User: The target is a helix-turn-helix domain-containing protein from Achromobacter.

Target sequence: MNAAKRYPRIEPLIKWLKVTPVAEARAQCLAQHTTWEYLRQIAYGYKLVGPRRGVAIERATGVPRRELRPHDYWLAWPDLPEPSDQEHTGEAELKRFP

Starting minibinder: SESEESLKKALRLIRKHVYYAIKYLKKFDLSKEQKKEYVNYFKEIINTNLKPYLAKVTPKFRKKILKEKKEGFKAMEKHI

A model of the two together, with the target as the first chain:
């Protein structure tokens, strides 16, 4: 059995949580139909932010969605531009599944 | 034709999303529960992004796309 594992930490979200008073952070999360507890789990890598909740978290915290999922944000949110350095890495491997 | 182009784009979309999902599953040291969560989010993403193409294709091509999607989902699940 492996030890507990984590998604990468989201440093801008951790910073927002540290500088924002807890009562204010809870209120801002609640206004966006999420919770402070869930946001902490995402920030420290225990939960992954989904496509719908990414919008809510951006609205609550001001942290852009691209920073919530830096490795795949353009796939989760097609309205965001793909990073230029990713285009060549996918072309040869876009055949059938690896 | 429009239907043929939409088929081509839909199949490419599925393959691209599955490729990146598997790449990320391999790159980071995730628990089984986290891998399940990640795969489930990619399934949601693929379903959402396929909708415009599924509306534009013939029933025959729609069946093809849905089959490819199912195979892609199975491929991601193998990396859990």
């Amino acid at each position: 059995m492996n030890a507990a594992k984590r998604y990468p930490r989201i440093e801008p979200l951790i910073k927002w949580l540290k500088v924002t008073p807890v009562a204010e952070a809870r209120a801002q999360c609640l206004a966006q139909h999420t919770t402070w507890e869930y946001l902490r789990q995402i920030a420290y890598g225990y939960k992954l932010v989904g496509p719908r909740r990414g919008v809510a978290i951006e609205r609550a915290t001001g942290v852009p969605r691209r920073e919530l999922r830096p490795h795949d944000y353009w796939l989760a949110w097609p309205d965001l531009p793909e990073p230029s350095d990713q285009e060549h890495t996918g072309e040869a491997e876009l055949k059938r599944f690896p | 034709s429009e239907s043929e182009e939409s088929l081509k784009k839909a199949l490419r979309l599925i393959r691209k999303h599955v490729y990146y999902a598997i790449k990320y599953l391999k790159k980071f040291d995730l628990s089984k529960e986290q891998k399940k969560e990640y795969v489930n989010y990619f399934k949601e993403i693929i379903n959402t992004n396929l909708k415009p193409y599924l509306a534009k294709v013939t029933p025959k091509f729609r069946k093809k796309i849905l089959k490819e999607k199912k195979e892609g989902f199975k491929a991601m699940e193998k990396h859990i």

How does the binder sit?

Expert: Its first helix lies against target H71, W74, L75 and the tail around F97, which its third helix also touches. The loop after the first helix meets target K5, Y7 and P8, and the second helix runs past target Y7, L48, P51 and D72. All structures and changes in binding here come from computation, not measurement.

User: What does E37Q do?

Expert: Binder E37 rests against target Y7 and L48, hydrogen bonding to the tyrosine and the leucine's backbone. The mutant ranks worse. Q37 only grazes them, and binder D29 loses its salt bridge to target K5. A carboxylate probably accepts these hydrogen bonds better than an amide.

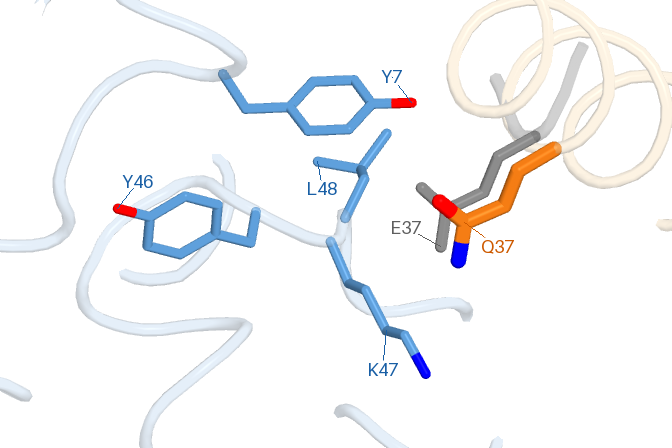
E37Q beside target Y7, K47 and L48, with the old side chain gray, the new one orange and target residues blue. Dashes in these pictures mark polar contacts in a single prediction; the discussion ignores those that don't recur across predictions.

User: And K27F?

Expert: Binder K27 only brushes target H71. The mutation is predicted to be damaging. F27 gets no better hold, so it may leave a hydrophobic ring exposed.

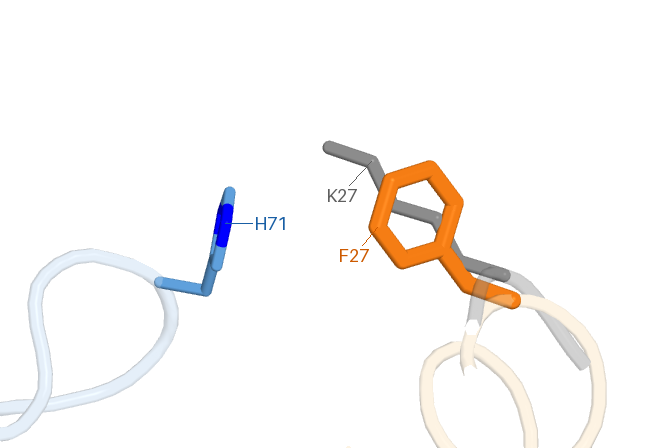
K27F beside target H71.

User: What about R15Y+N49Q?

Expert: Binder R15 sits near the like-charged target R96, while N49 hydrogen bonds to the target's L75 backbone. The pair comes out ahead in the prediction and becomes the parent sequence for subsequent mutants. Y15 lies against target R96 and F97; Q49 keeps the bond and reaches target P78. Reduced repulsion or added packing could contribute.

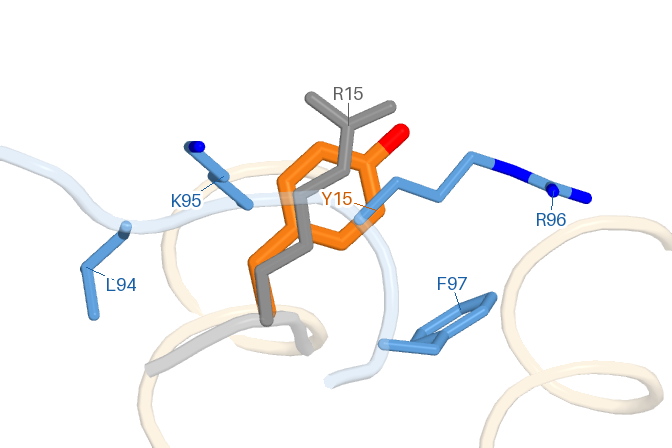
R15Y beside target R96 and F97.

User: How does Y24E fare?

Expert: Binder Y24 leans on target H71. This mutant ranks far worse, and cannot be placed reliably on the target. Losing the ring and bringing negative charge near target D72 are plausible causes.

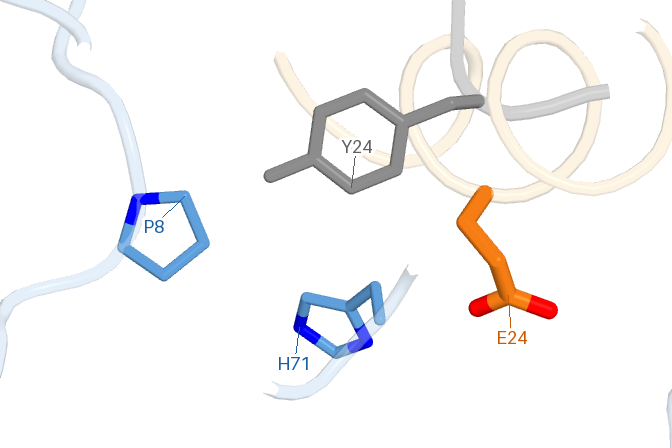
Y24E, laid onto the earlier pose, beside target P8 and H71.

User: And E37K+Y38F?

Expert: Binder E37 bonds to target Y7 and L48; binder Y38 touches L48 and hydrogen bonds to target D72. Together the mutations are predicted to be severely damaging. No dependable pose emerges. Given E37Q, the charge reversal is a suspect, though the effects are not separated.

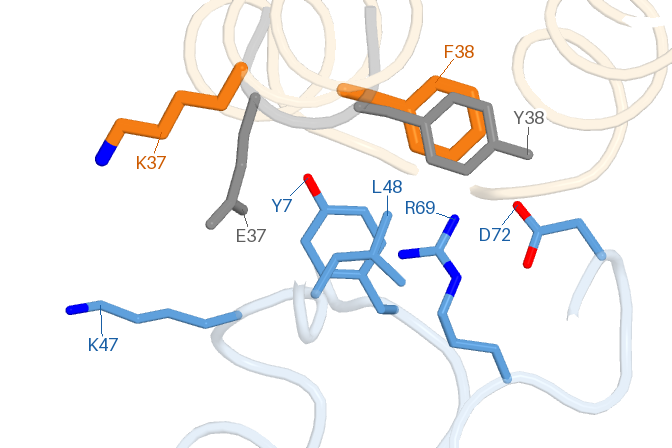
E37K+Y38F beside target Y7, L48 and D72.

User: What happens with Q34N+F42M?

Expert: Binder Q34 hydrogen bonds to target K5 and Y7, and F42 contacts target L75. The mutant strongly outperforms the parent sequence in silico and replaces it. Both new residues keep those contacts, and binder S31 gains a backbone-to-backbone bond with target K5. The shorter amide may draw the loop closer, or flexible methionine may fit better; neither can be credited alone.

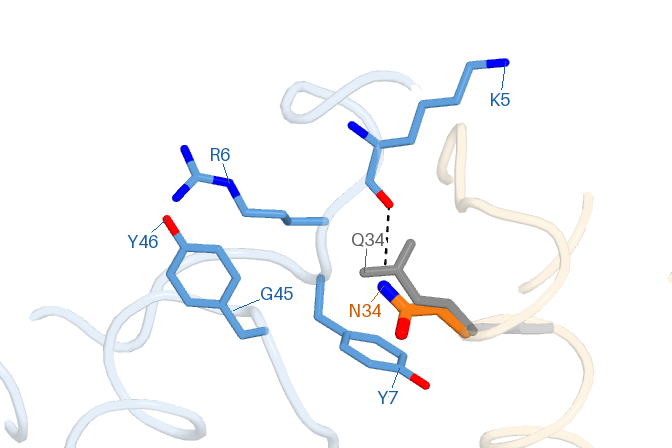
Q34N beside target K5, R6 and Y7.

User: What about Y38P?

Expert: Binder Y38 still touches target L48 and bonds to D72. Proline is predicted to be tolerated, leaving the parent sequence unchanged. P38 contacts target Y7 and L48, and binder Y41 gains a bond to the L48 backbone, perhaps offsetting the lost D72 bond and proline's usual cost in a helix.

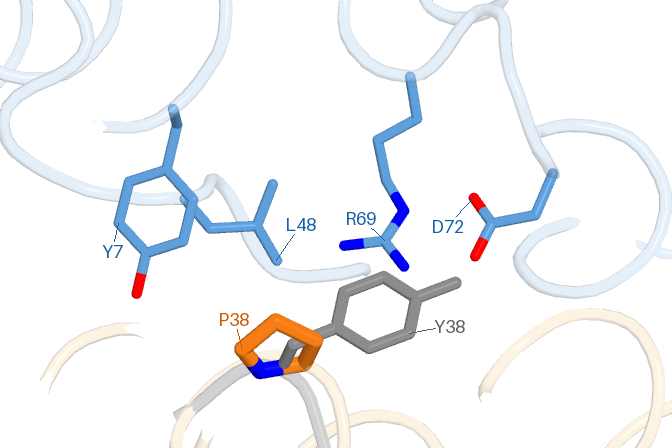
Y38P beside target Y7, L48 and D72.

User: And Y15R+H79Q?

Expert: Binder Y15 lies on target R96 and F97, while H79 has no lasting contact. The mutant ranks about level and is not kept. R15 again approaches the positive R96, and Q79 stays unengaged, suggesting the tyrosine is dispensable.

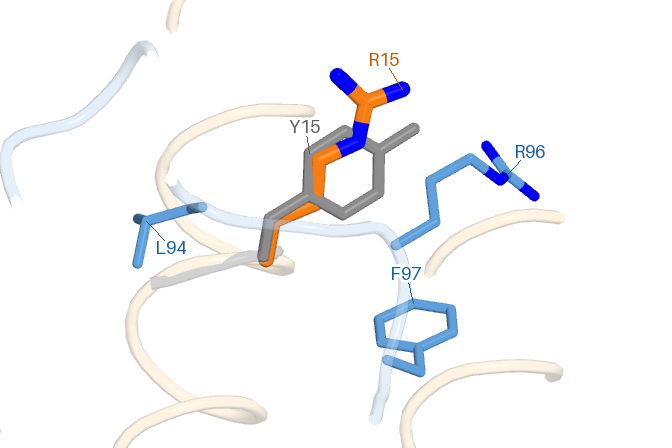
Y15R beside target L94, R96 and F97.

User: How about I22L+E71Y?

Expert: Binder I22 touches target P98, and E71 touches target F97. The prediction is essentially a tie, so the parent sequence stays. Each replacement keeps the same partner, and these contacts seem undemanding about exact shape.

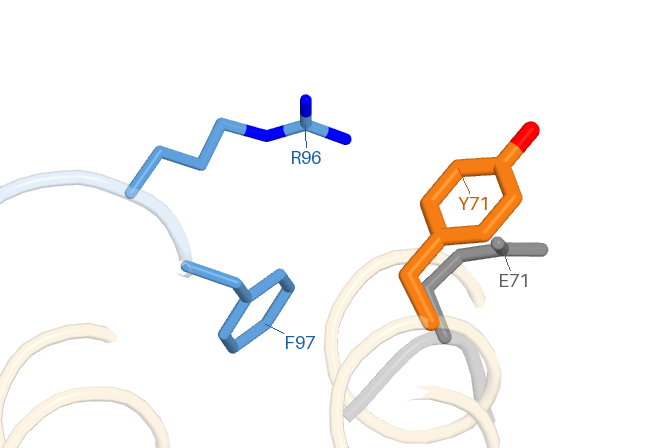
E71Y beside target R96 and F97.

User: What does Y24M+N34V do?

Expert: Binder Y24 now contacts target Y7, H71 and D72, and N34 bonds to target K5 and Y7. The mutant comes out far behind in the prediction. M24 merely skims target P8 and H71. V34 keeps its backbone bond to Y7 but, lacking an amide, loses the bond to K5. Either loss could matter.

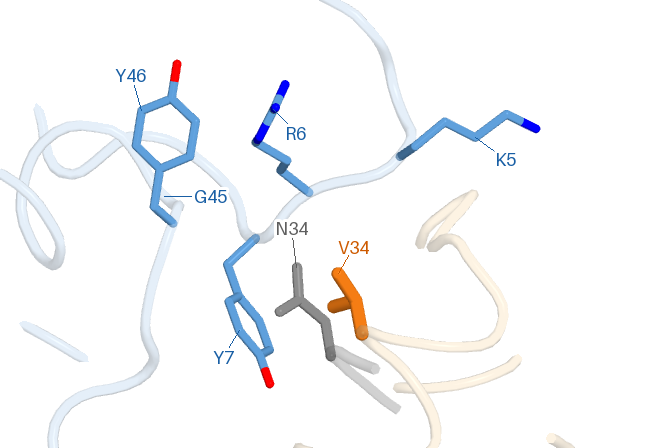
N34V beside target K5, R6 and Y7.

User: And Y15W?

Expert: Binder Y15 covers target R96 and F97. Tryptophan is predicted to be tolerated, but is not carried forward. It meets the same two residues, so a bigger ring apparently adds little.

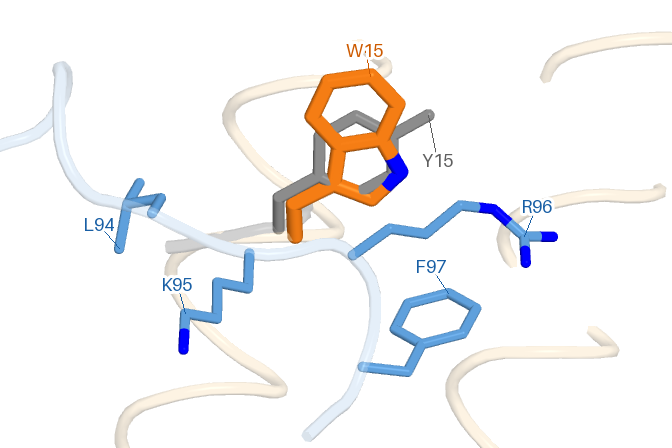
Y15W beside target R96 and F97.

User: What about K16R+M42K?

Expert: Binder K16 touches target L75 and L94 and forms a salt bridge with E82; binder M42 also rests on L75. The pair underperforms badly in silico, with no trustworthy pose. Arginine preserves the charge at 16, so lysine against the hydrophobic L75 seems the likelier problem, though it is not isolated.

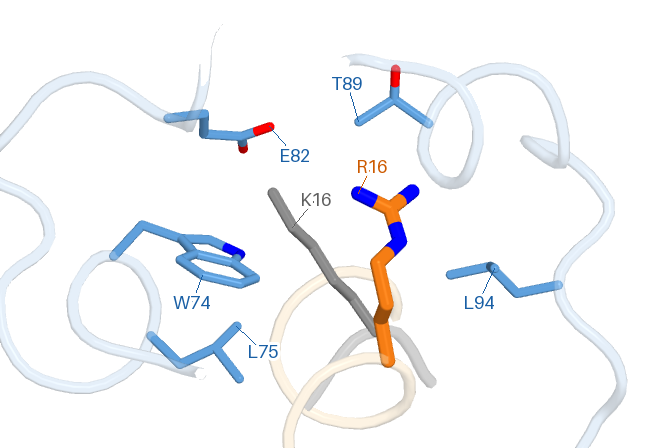
K16R, laid onto the earlier pose, beside target L75, E82 and L94.

User: How does R12T fare?

Expert: Binder R12 makes no consistent target contact. The ranking hardly moves, and the parent sequence stands. T12 is equally unengaged, as expected outside the interface.

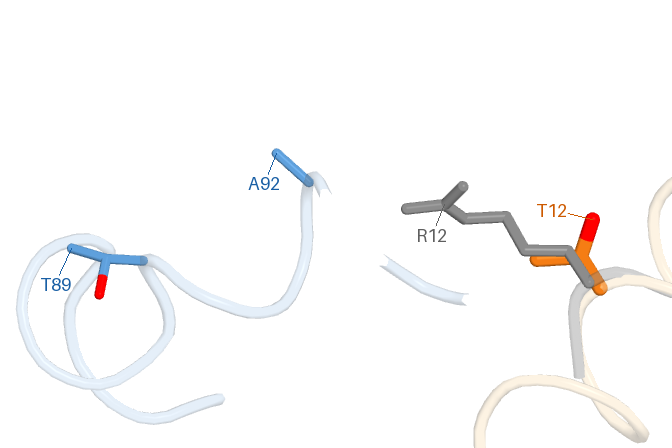
R12T with target T89 and A92.

User: And Y15R alone?

Expert: This removes the binder's ring from target R96 and F97. It ranks about the same, so Y15 stays. Here R15 touches F97. The tie hints that N49Q mattered more in the earlier pair, although the surrounding sequence has since changed.

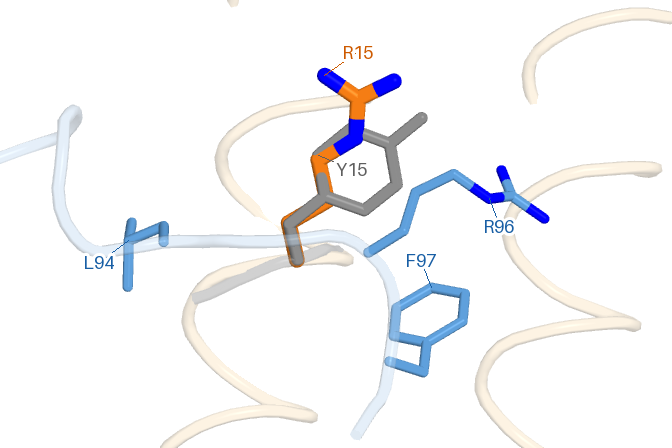
Y15R beside target L94, R96 and F97.

User: What happens with F28L?

Expert: F28, in the binder's loop, spans target P8 and H71. The mutant comes out behind in the prediction. L28 retains only P8, and is probably too small to bridge both rings.

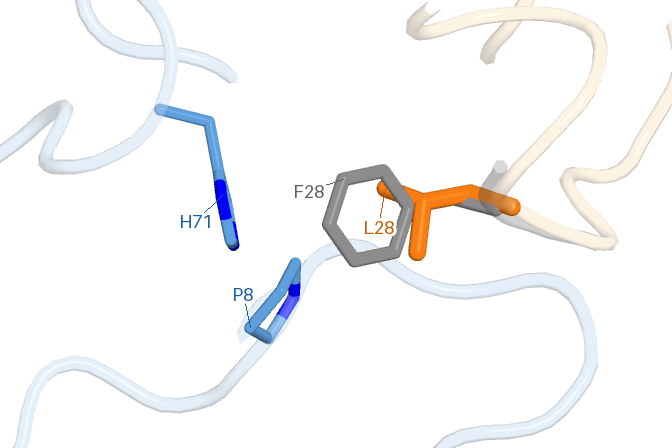
F28L beside target P8 and H71.

User: And L30F?

Expert: Binder L30, in the same loop, nestles against target Y7. The mutation is predicted to be highly damaging. F30 still touches Y7, so the contacts do not explain the drop; crowding is one possibility.

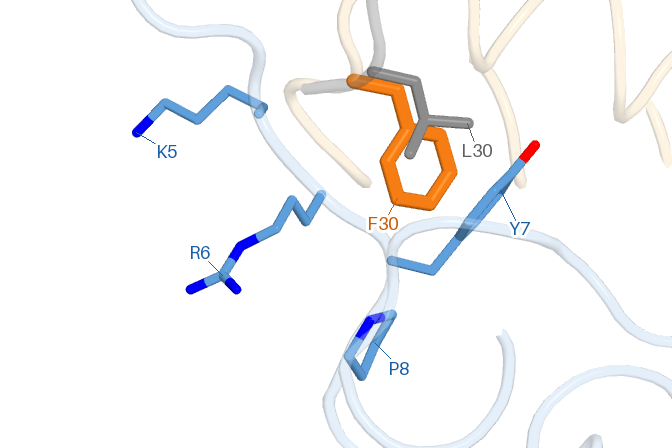
L30F beside target R6, Y7 and P8.

User: What does Y41N do?

Expert: Binder Y41 lies across target L48, G50 and P51. Asparagine is predicted to be advantageous and joins the parent sequence. N41 keeps L48 and hydrogen bonds to target R69, while binder L30 and Y38 gain contacts with target R6 and Y7, respectively. A small polar group probably suits the arginine and lets its neighbours settle closer.

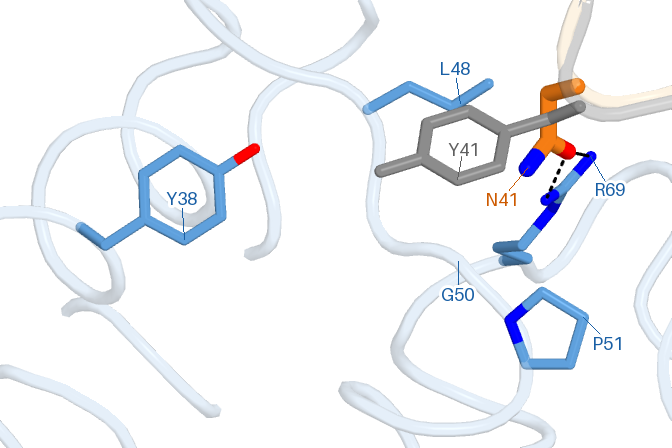
Y41N beside target L48, P51 and R69.

User: How about Y24L+Q49W?

Expert: Binder Y24 contacts target Y7, H71 and D72; Q49 bonds to the target's L75 backbone and touches P78. The mutant ranks worse. L24 retains only D72, while W49 keeps P78 and shifts its bond to the target's A76 backbone. Lost aromatic packing would fit the other mutants at 24, but tryptophan may share the blame.

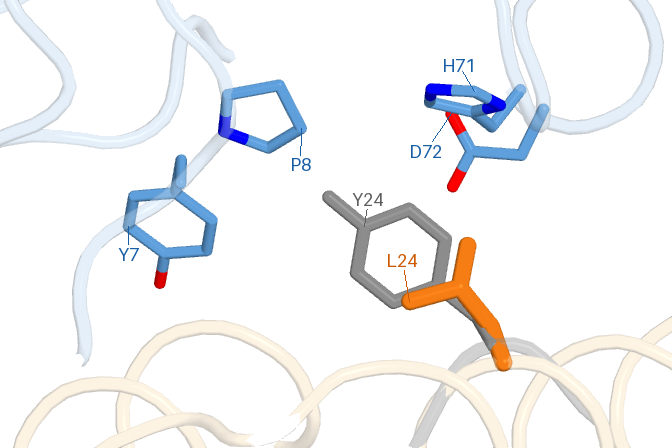
Y24L beside target Y7, H71 and D72.

User: Which design ranks best overall?

Expert: The one carrying R15Y+Q34N+Y41N+F42M+N49Q. It ranks far better than the start, and its interface is predicted with confidence.

Its sequence: SESEESLKKALRLIYKHVYYAIKYLKKFDLSKENKKEYVNNMKEIINTQLKPYLAKVTPKFRKKILKEKKEGFKAMEKHI

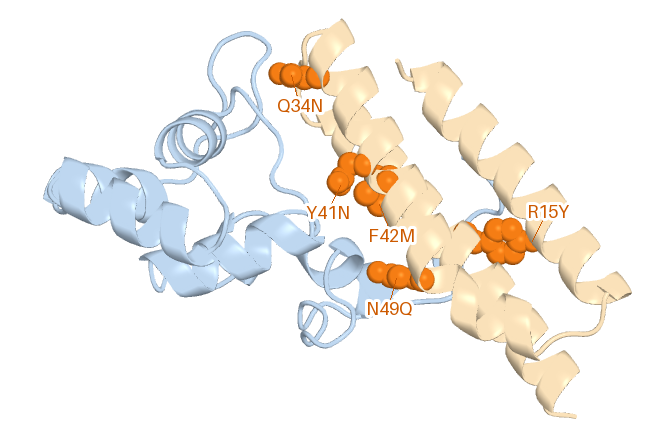
The whole final complex, with the target pale blue, the binder pale orange and side chains that differ from the start as orange spheres.

User: What does this target want from a binder?

Expert: The predictions favor a close fit around target K5, Y7, P8 and H71. On the binder, that means aromatic rings at 24 and 28, leucine at 30 and a carboxylate at 37, along with a small polar residue at 41 facing target R69. They also favor N34 with M42, seen only as a pair, and probably Q49 reaching target L75 and P78. Binder positions 12, 15, 22, 38, 71 and 79 can accept some change without a clear gain.

They disfavor removing the ring at 24 or 28, neutralizing 37, and putting phenylalanine at 27 or 30. With less certainty, because those mutations come paired, they also argue against valine at 34 and a positive charge at 37 or 42.